The binder covers a patch on an aromatic ring-cleaving dioxygenase from Pseudomonadota, where a helix and nearby loops present both hydrophobic and charged side chains. All structures and binding effects described here are predictions, not measurements.

Target sequence: MHTAHRHRPGHSPWGQATASEPTPRPTSVRPGEATLPVTPRAYTDIKSYHAHIYFDEDSFEKAALLRRWAAERFPVELGNWNLEPRGPHVTPSFYFGFTNDLLPVLVPWLQLNSLGLTILIHPNTGDGRADHLYYALWVNRAQPVNAYNWPAPKPGEREPLEEVFPNVVPTVPLET

Starting binder sequence: MDRDERRRRKKEYIQRYLEKIVERYEEEIESGGVGGENAVIIEVIIEILQEIVNQPDFDDDSIDLVEELIEILQKLL

Modelled complex:
């Protein structure tokens, strides 16, 4: 059936309705961050990583296979399946967390084994907005993440969920 | 979006996944069997569908439909 494209304000091409206006792009500087830093941030500010695997009904089998492959080979913390867009994510997804020591192997492994899926890889630094927007790495084509309006972290407050607790035990050796 | 609309959308998403799986394996379902590569993929799909129905917040109204598909796929193996 060849229907004309239906115009719906705020409709996502991934099947989730969005606001009638896109979330405003953040400025490069939050209020109060006008001064340029004189030193780089320490990489040790990164406490862990998340990888979000995006899919739809046509690619669900690829996401299922990738999830099984990753869990069999890496001690990750598997999150739940989101069969509908949820939170800032504009398509269905699942995610897993991993510790920093896995980065040099797991990230290249995801690049080679993405099966064409879009993957967001982000650090956990205690600033969720920045983690999802400014610090993101993408496998394949990036997509919107509706985190632009998330608040800055409060001074001295840290998100306990930055720590990763692996919930799978690998049973398959990595291919070499 | 109100509560009833969110619930309806969740069911619609679940329905689309199940319909796509049935469509993709239509020949195997009609013949009552699967071989080789497709058996491995169907085993993975069954495992993941079982994970999904056991998640917190999974749509209670959709459990029977997903479990029916799991049973259909299991008979192919």
């Amino acid at each position: 059936m060849h229907t004309a494209h239906r115009h719906r304000p705020g409709h996502s091409p991934w099947g989730q309705a969005t606001a009638s206006e896109p979330t405003p792009r953040p400025t490069s500087v939050r209020p109060g961050e006008a001064t340029l830093p004189v030193t780089p941030r320490a990489y040790t500010d990164i406490k862990s990583y998340h990888a979000h695997i995006y899919f739809d009904e046509d690619s669900f089998e690829k996401a299922a296979l990738l999830r099984r492959w990753a869990a069999e080979r890496f001690p990750v913390e598997l999150g739940n399946w989101n069969l509908e867009p949820r939170g800032p994510h504009v398509t269905p997804s699942f995610y897993f967390g991993f510790t920093n020591d896995l980065l040099p192997v797991l990230v290249p492994w995801l690049q080679l084994n993405s099966l064409g899926l879009t993957i967001l890889i982000h650090p956990n630094t205690g600033d969720g907005r920045a983690d999802h927007l400014y610090y993101a790495l993408w496998v394949n084509r990036a997509q919107p993440v509706n985190a632009y309006n998330w608040p800055a972290p409060k001074p001295g407050e840290r998100e306990p969920l930055e720590e990763v607790f692996p919930n799978v035990v690998p049973t398959v050796p990595l291919e070499t | 979006m109100d509560r009833d609309e969110r619930r309806r959308r969740k069911k619609e998403y679940i329905q689309r996944y199940l319909e796509k799986i049935v469509e993709r394996y239509e020949e195997e379902i009609e013949s009552g069997g699967v071989g080789g590569e497709n058996a491995v993929i169907i085993e993975v799909i069954i495992e993941i569908l079982q994970e999904i129905v056991n998640q917190p917040d999974f749509d209670d109204d959709s459990i029977d439909l997903v479990e029916e598909l799991i049973e259909i796929l299991q008979k192919l193996l």

Each design mutates the baseline, the best binder so far.

## Positions 16 and 24

Problem: What follows from mutating arginine 16 to tyrosine and arginine 24 to glutamine, both in the binder's first helix?

Solution: The calculation strongly disfavors this design. Arg16 lay against target Glu57, and Arg24 formed a salt bridge with target Glu61. No reliable pose emerges, perhaps because this acidic edge needs positive partners.

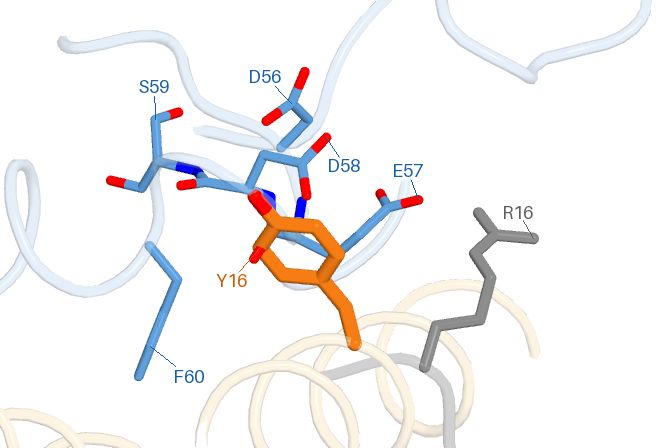
Arginine 16 to tyrosine, overlaid on the earlier pose near target Glu57, with the old side chain gray, the new orange and target residues blue. Dashes in these pictures mark polar contacts in a single prediction; the discussion ignores those that don't recur across predictions.

## Positions 17 and 43

Problem: How do tyrosine 17 to tryptophan and, in the second helix, glutamate 43 to glycine fare?

Solution: Predicted binding is weaker. Trp17 keeps tyrosine's contacts, including target Phe60 and the Leu83 backbone, while Glu43 only grazed target Arg68. Contacts explain little, though glycine may destabilize the helix.

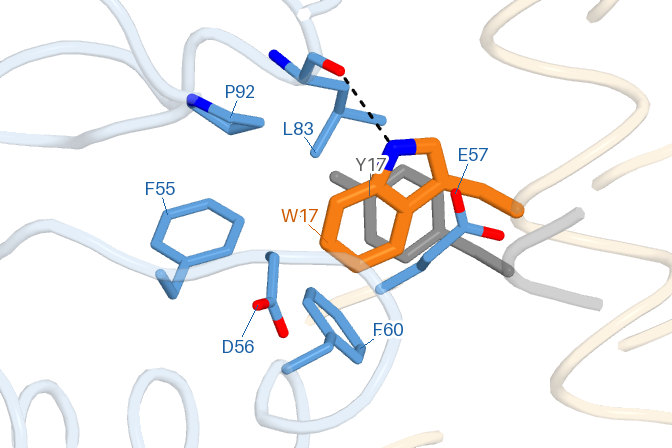
Tyrosine 17 to tryptophan beside target Phe55, Phe60 and Leu83.

## Positions 16 and 51

Problem: What about arginine 16 to leucine with glutamate 51 to leucine?

Solution: The modelled interface deteriorates. Leu16 still meets target Glu57, but uncharged Leu51 loses the salt bridge to target Arg67. Binder Gln55 also loses its hydrogen bond to the target's Trp81 backbone.

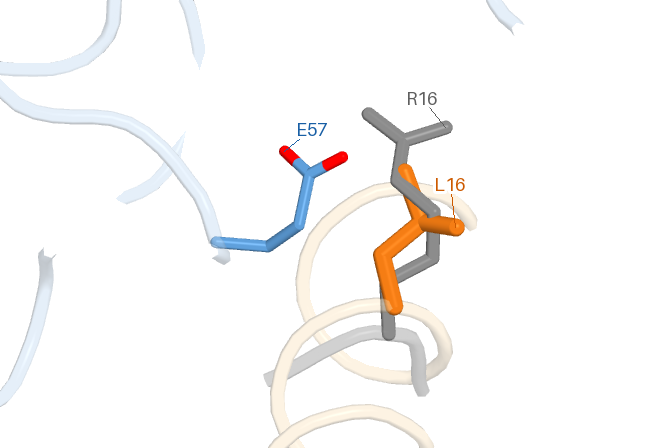
Arginine 16 to leucine beside target Glu57.

## Positions 20 and 44

Problem: What do lysine 20 to asparagine and valine 44 to tyrosine do?

Solution: They are expected to reduce affinity sharply. Asn20 trades a salt bridge with target Asp58 for a hydrogen bond to the target's Glu57 backbone. Tyr44 keeps target Leu65 and Arg68 but loses Ala64, and binder Ile21 and Ile48 leave target Phe60, suggesting that the bulky ring disturbs packing.

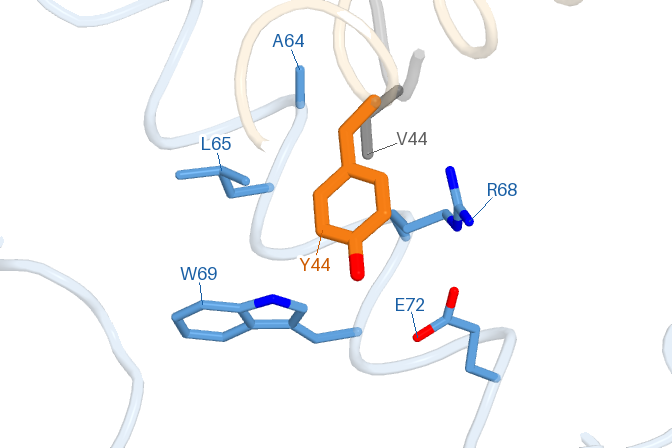
Valine 44 to tyrosine near target Ala64, Leu65 and Arg68.

## Positions 13 and 55

Problem: What comes of tyrosine 13 to leucine and, in a loop, glutamine 55 to tyrosine?

Solution: The modelled interaction gets weaker. Tyr13 covered target Leu83, Glu84, Pro85 and Pro92, whereas the smaller leucine reaches only Glu84. Tyr55 preserves glutamine's contacts with target Asn80 and Trp81, making position 13 the likelier cause.

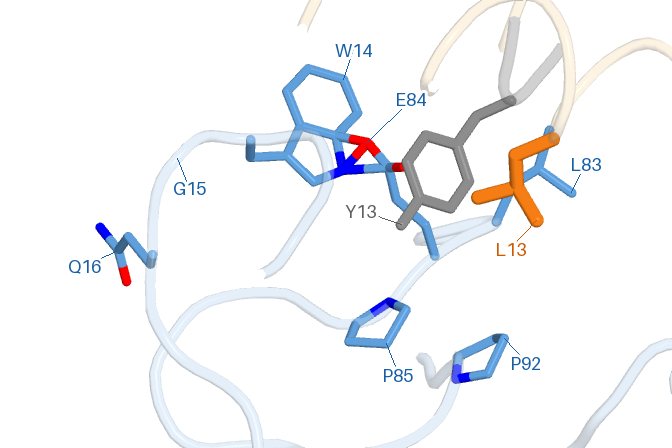
Tyrosine 13 to leucine near target Leu83, Glu84 and Pro85.

## Positions 9 and 47

Problem: How does the binder respond to arginine 9 to isoleucine and glutamate 47 to aspartate?

Solution: It is predicted to bind more tightly, and both mutations enter the baseline. Arg9 skimmed target Gly15 and Gln16, whereas Ile9 brushes target Glu84. The shorter Asp47 retains the salt bridge to target Arg68. These small differences leave the gain unexplained.

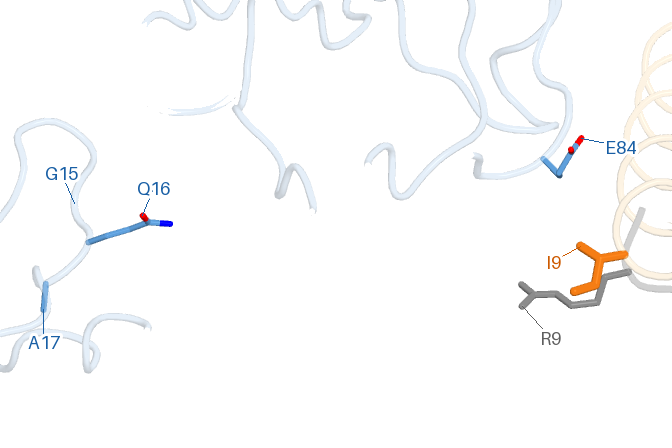
Arginine 9 to isoleucine near target Gly15, Gln16 and Glu84.

## Positions 48 and 52

Problem: What happens with isoleucine 48 to lysine and isoleucine 52 to aspartate?

Solution: The design is heavily disfavored by the calculation, with no dependable pose. Both isoleucines rested on target Phe60 and Trp81, and burying charges against these rings is probably costly.

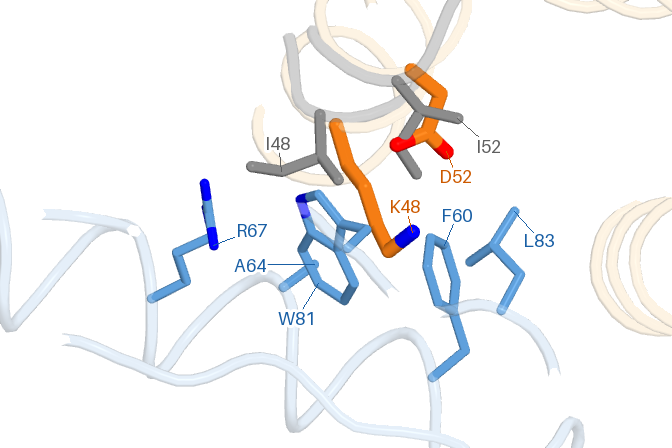
Isoleucine 48 to lysine and isoleucine 52 to aspartate, overlaid on the earlier pose by target Phe60 and Trp81.

## Positions 16 and 44

Problem: What is the effect of arginine 16 to lysine with valine 44 to alanine?

Solution: The pair is expected to reduce affinity. Lys16 keeps the positive charge and the contact with target Glu57. Ala44 touches target Ala64 but loses Leu65 and Arg68, so it is probably too small.

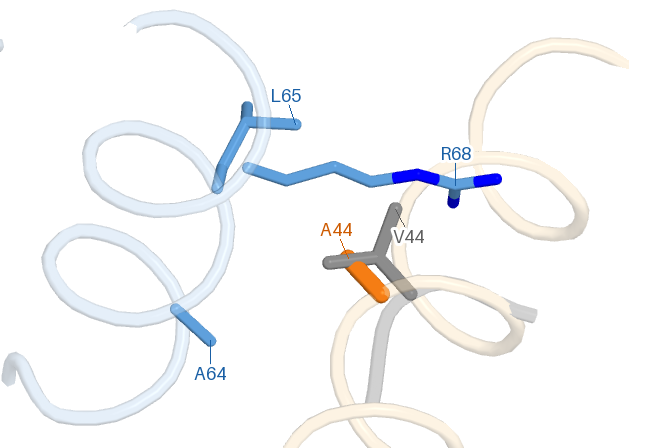
Valine 44 to alanine near target Ala64, Leu65 and Arg68.

## Positions 43, 44 and 47

Problem: How do glutamate 43 to aspartate, valine 44 to glycine and aspartate 47 to glutamate combine?

Solution: This design is predicted to bind more weakly. Asp43 and Gly44 make no lasting target contact, and Glu47 merely grazes target Arg68. Glutamate formed that salt bridge in the starting binder, so losing valine's packing may have loosened the region.

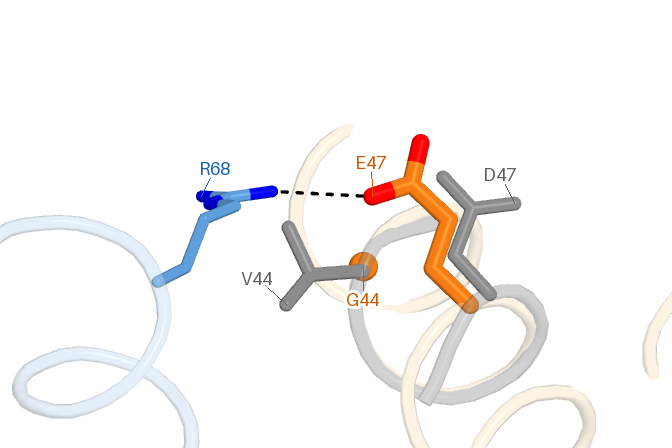
Valine 44 to glycine and aspartate 47 to glutamate near target Arg68, with the old binder overlaid on the new pose.

## Positions 25 and 44

Problem: Where do tyrosine 25 to arginine and valine 44 to glutamine lead?

Solution: The modelled interface deteriorates badly, leaving no trustworthy pose. Baseline Tyr25 only brushed target Glu61, whereas Val44 nestled against target Ala64 and Leu65, where polar glutamine may fit poorly.

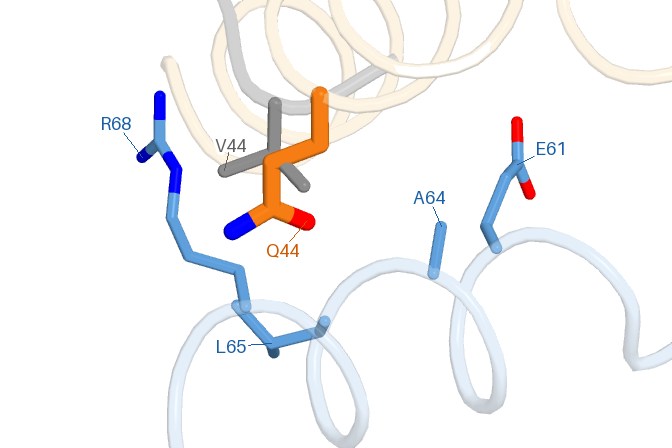
Valine 44 to glutamine, overlaid on the earlier pose near target Ala64 and Leu65.

## Positions 13 and 17

Problem: What results from tyrosine 13 to glutamate and tyrosine 17 to phenylalanine?

Solution: The modelled interaction weakens. Glu13 gives up the ring's broad packing and puts negative charge beside target Glu84. Phe17 keeps its packing but, lacking a hydroxyl, loses the hydrogen bond to the target's Leu83 backbone.

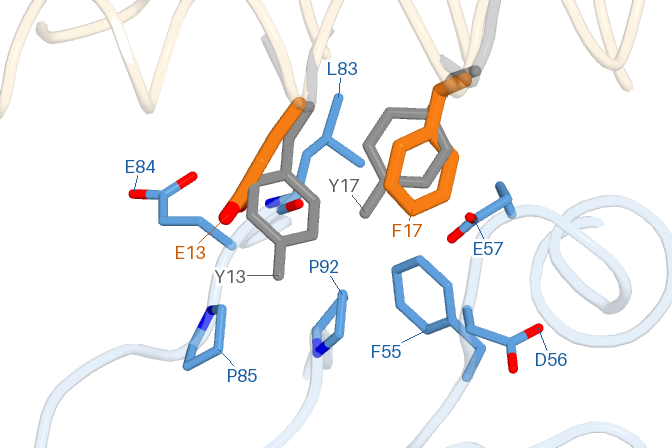
Tyrosine 13 to glutamate and tyrosine 17 to phenylalanine near target Leu83 and Glu84, with the old binder overlaid on the new pose.

## Positions 13, 16 and 51

Problem: What about tyrosine 13 to phenylalanine, arginine 16 to alanine and glutamate 51 to glycine?

Solution: Predicted binding is much weaker. Phe13 moves onto target Phe55 and Phe60, and binder Tyr17 loses its backbone hydrogen bond. Ala16 hardly reaches target Glu57, and Gly51 forfeits the bridge to target Arg67. Removing these charges may be the main cost.

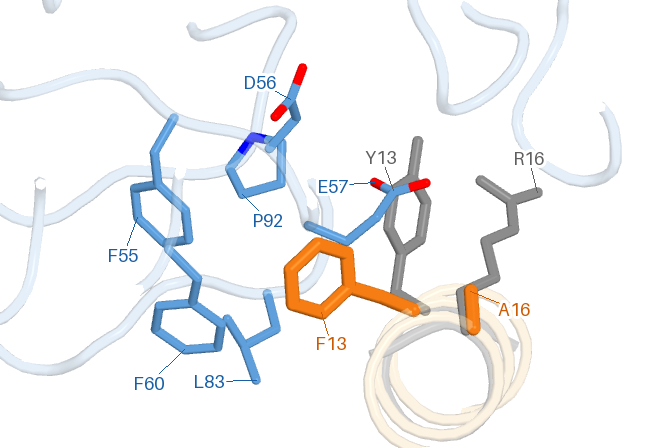
Tyrosine 13 to phenylalanine and arginine 16 to alanine near target Glu57 and Phe60, with the old binder overlaid on the new pose.

## Positions 10, 13 and 41

Problem: How do lysine 10 to arginine, tyrosine 13 to phenylalanine and isoleucine 41 to methionine fare?

Solution: They are expected to enhance affinity, and all join the baseline. The binder shifts. Lys10 sat near the like-charged target Arg86, whereas Arg10 forms a salt bridge with target Glu84. Phe13 leaves target Glu84 and Pro85 for Asp56, Glu57 and Phe60, while Met41 reaches target Glu61 where isoleucine had no stable contact. Phe13 packed similarly in the previous design, so that contact alone does not ensure a gain.

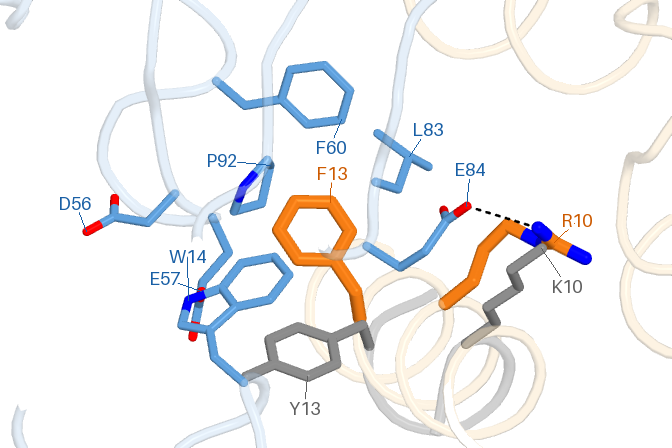
Lysine 10 to arginine and tyrosine 13 to phenylalanine near target Phe60 and Glu84, with the old binder overlaid on the new pose.

## Positions 15 and 44

Problem: What do glutamine 15 to lysine and valine 44 to isoleucine do?

Solution: Predicted affinity is essentially unchanged, so the baseline stays. Neither residue at position 15 engages the target. Position 44 swaps target Glu61 for Arg68, suggesting room for a slightly larger aliphatic group.

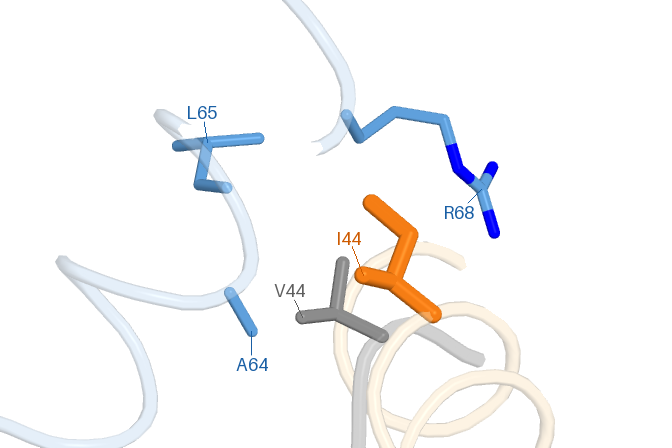
Valine 44 to isoleucine near target Leu65 and Arg68, with the old binder overlaid on the new pose.

## Positions 16 and 23

Problem: What follows from arginine 16 to phenylalanine and glutamate 23 to aspartate?

Solution: The modelled interaction gets far weaker, and the binder moves. Baseline Arg16 formed a salt bridge with target Glu57, which Phe16 cannot replace. Asp23 loses only a glancing contact with target Met1, so the missing bridge probably matters more.

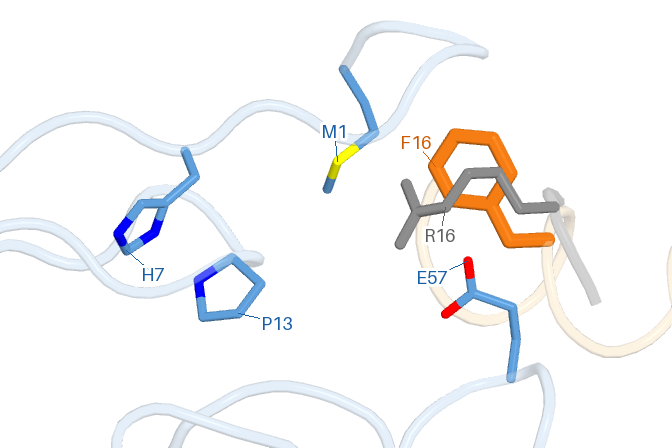
Arginine 16 to phenylalanine near target Glu57.

## What this target wants

The best design, which has a confidently predicted interface, carries Ile9, Arg10, Phe13, Met41 and Asp47.

Final binder sequence: MDRDERRRIRKEFIQRYLEKIVERYEEEIESGGVGGENAVMIEVIIDILQEIVNQPDFDDDSIDLVEELIEILQKLL

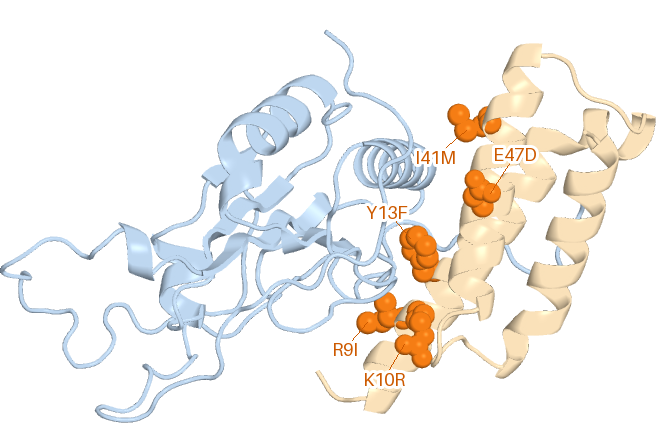
The final complex, with the target pale blue, the binder pale orange and mutated side chains as orange spheres.

The predictions favor a hydrophobic center: aromatic rings at binder positions 13 and 17, and isoleucines at 48 and 52, covering target Phe60, Trp81 and Leu83. Binder position 44 suits valine or isoleucine.

Around this center they favor complementary charges. Binder Arg10, Arg16, Lys20 and Arg24 pair with target Glu84, Glu57, Asp58 and Glu61 respectively, while binder Asp47 and Glu51 meet target Arg68 and Arg67.

The calculation disfavors designs that put charge into the center, replace Arg16 or Glu51, or make position 44 tiny, polar or aromatic. Because mutations always came together, these individual preferences remain inferences.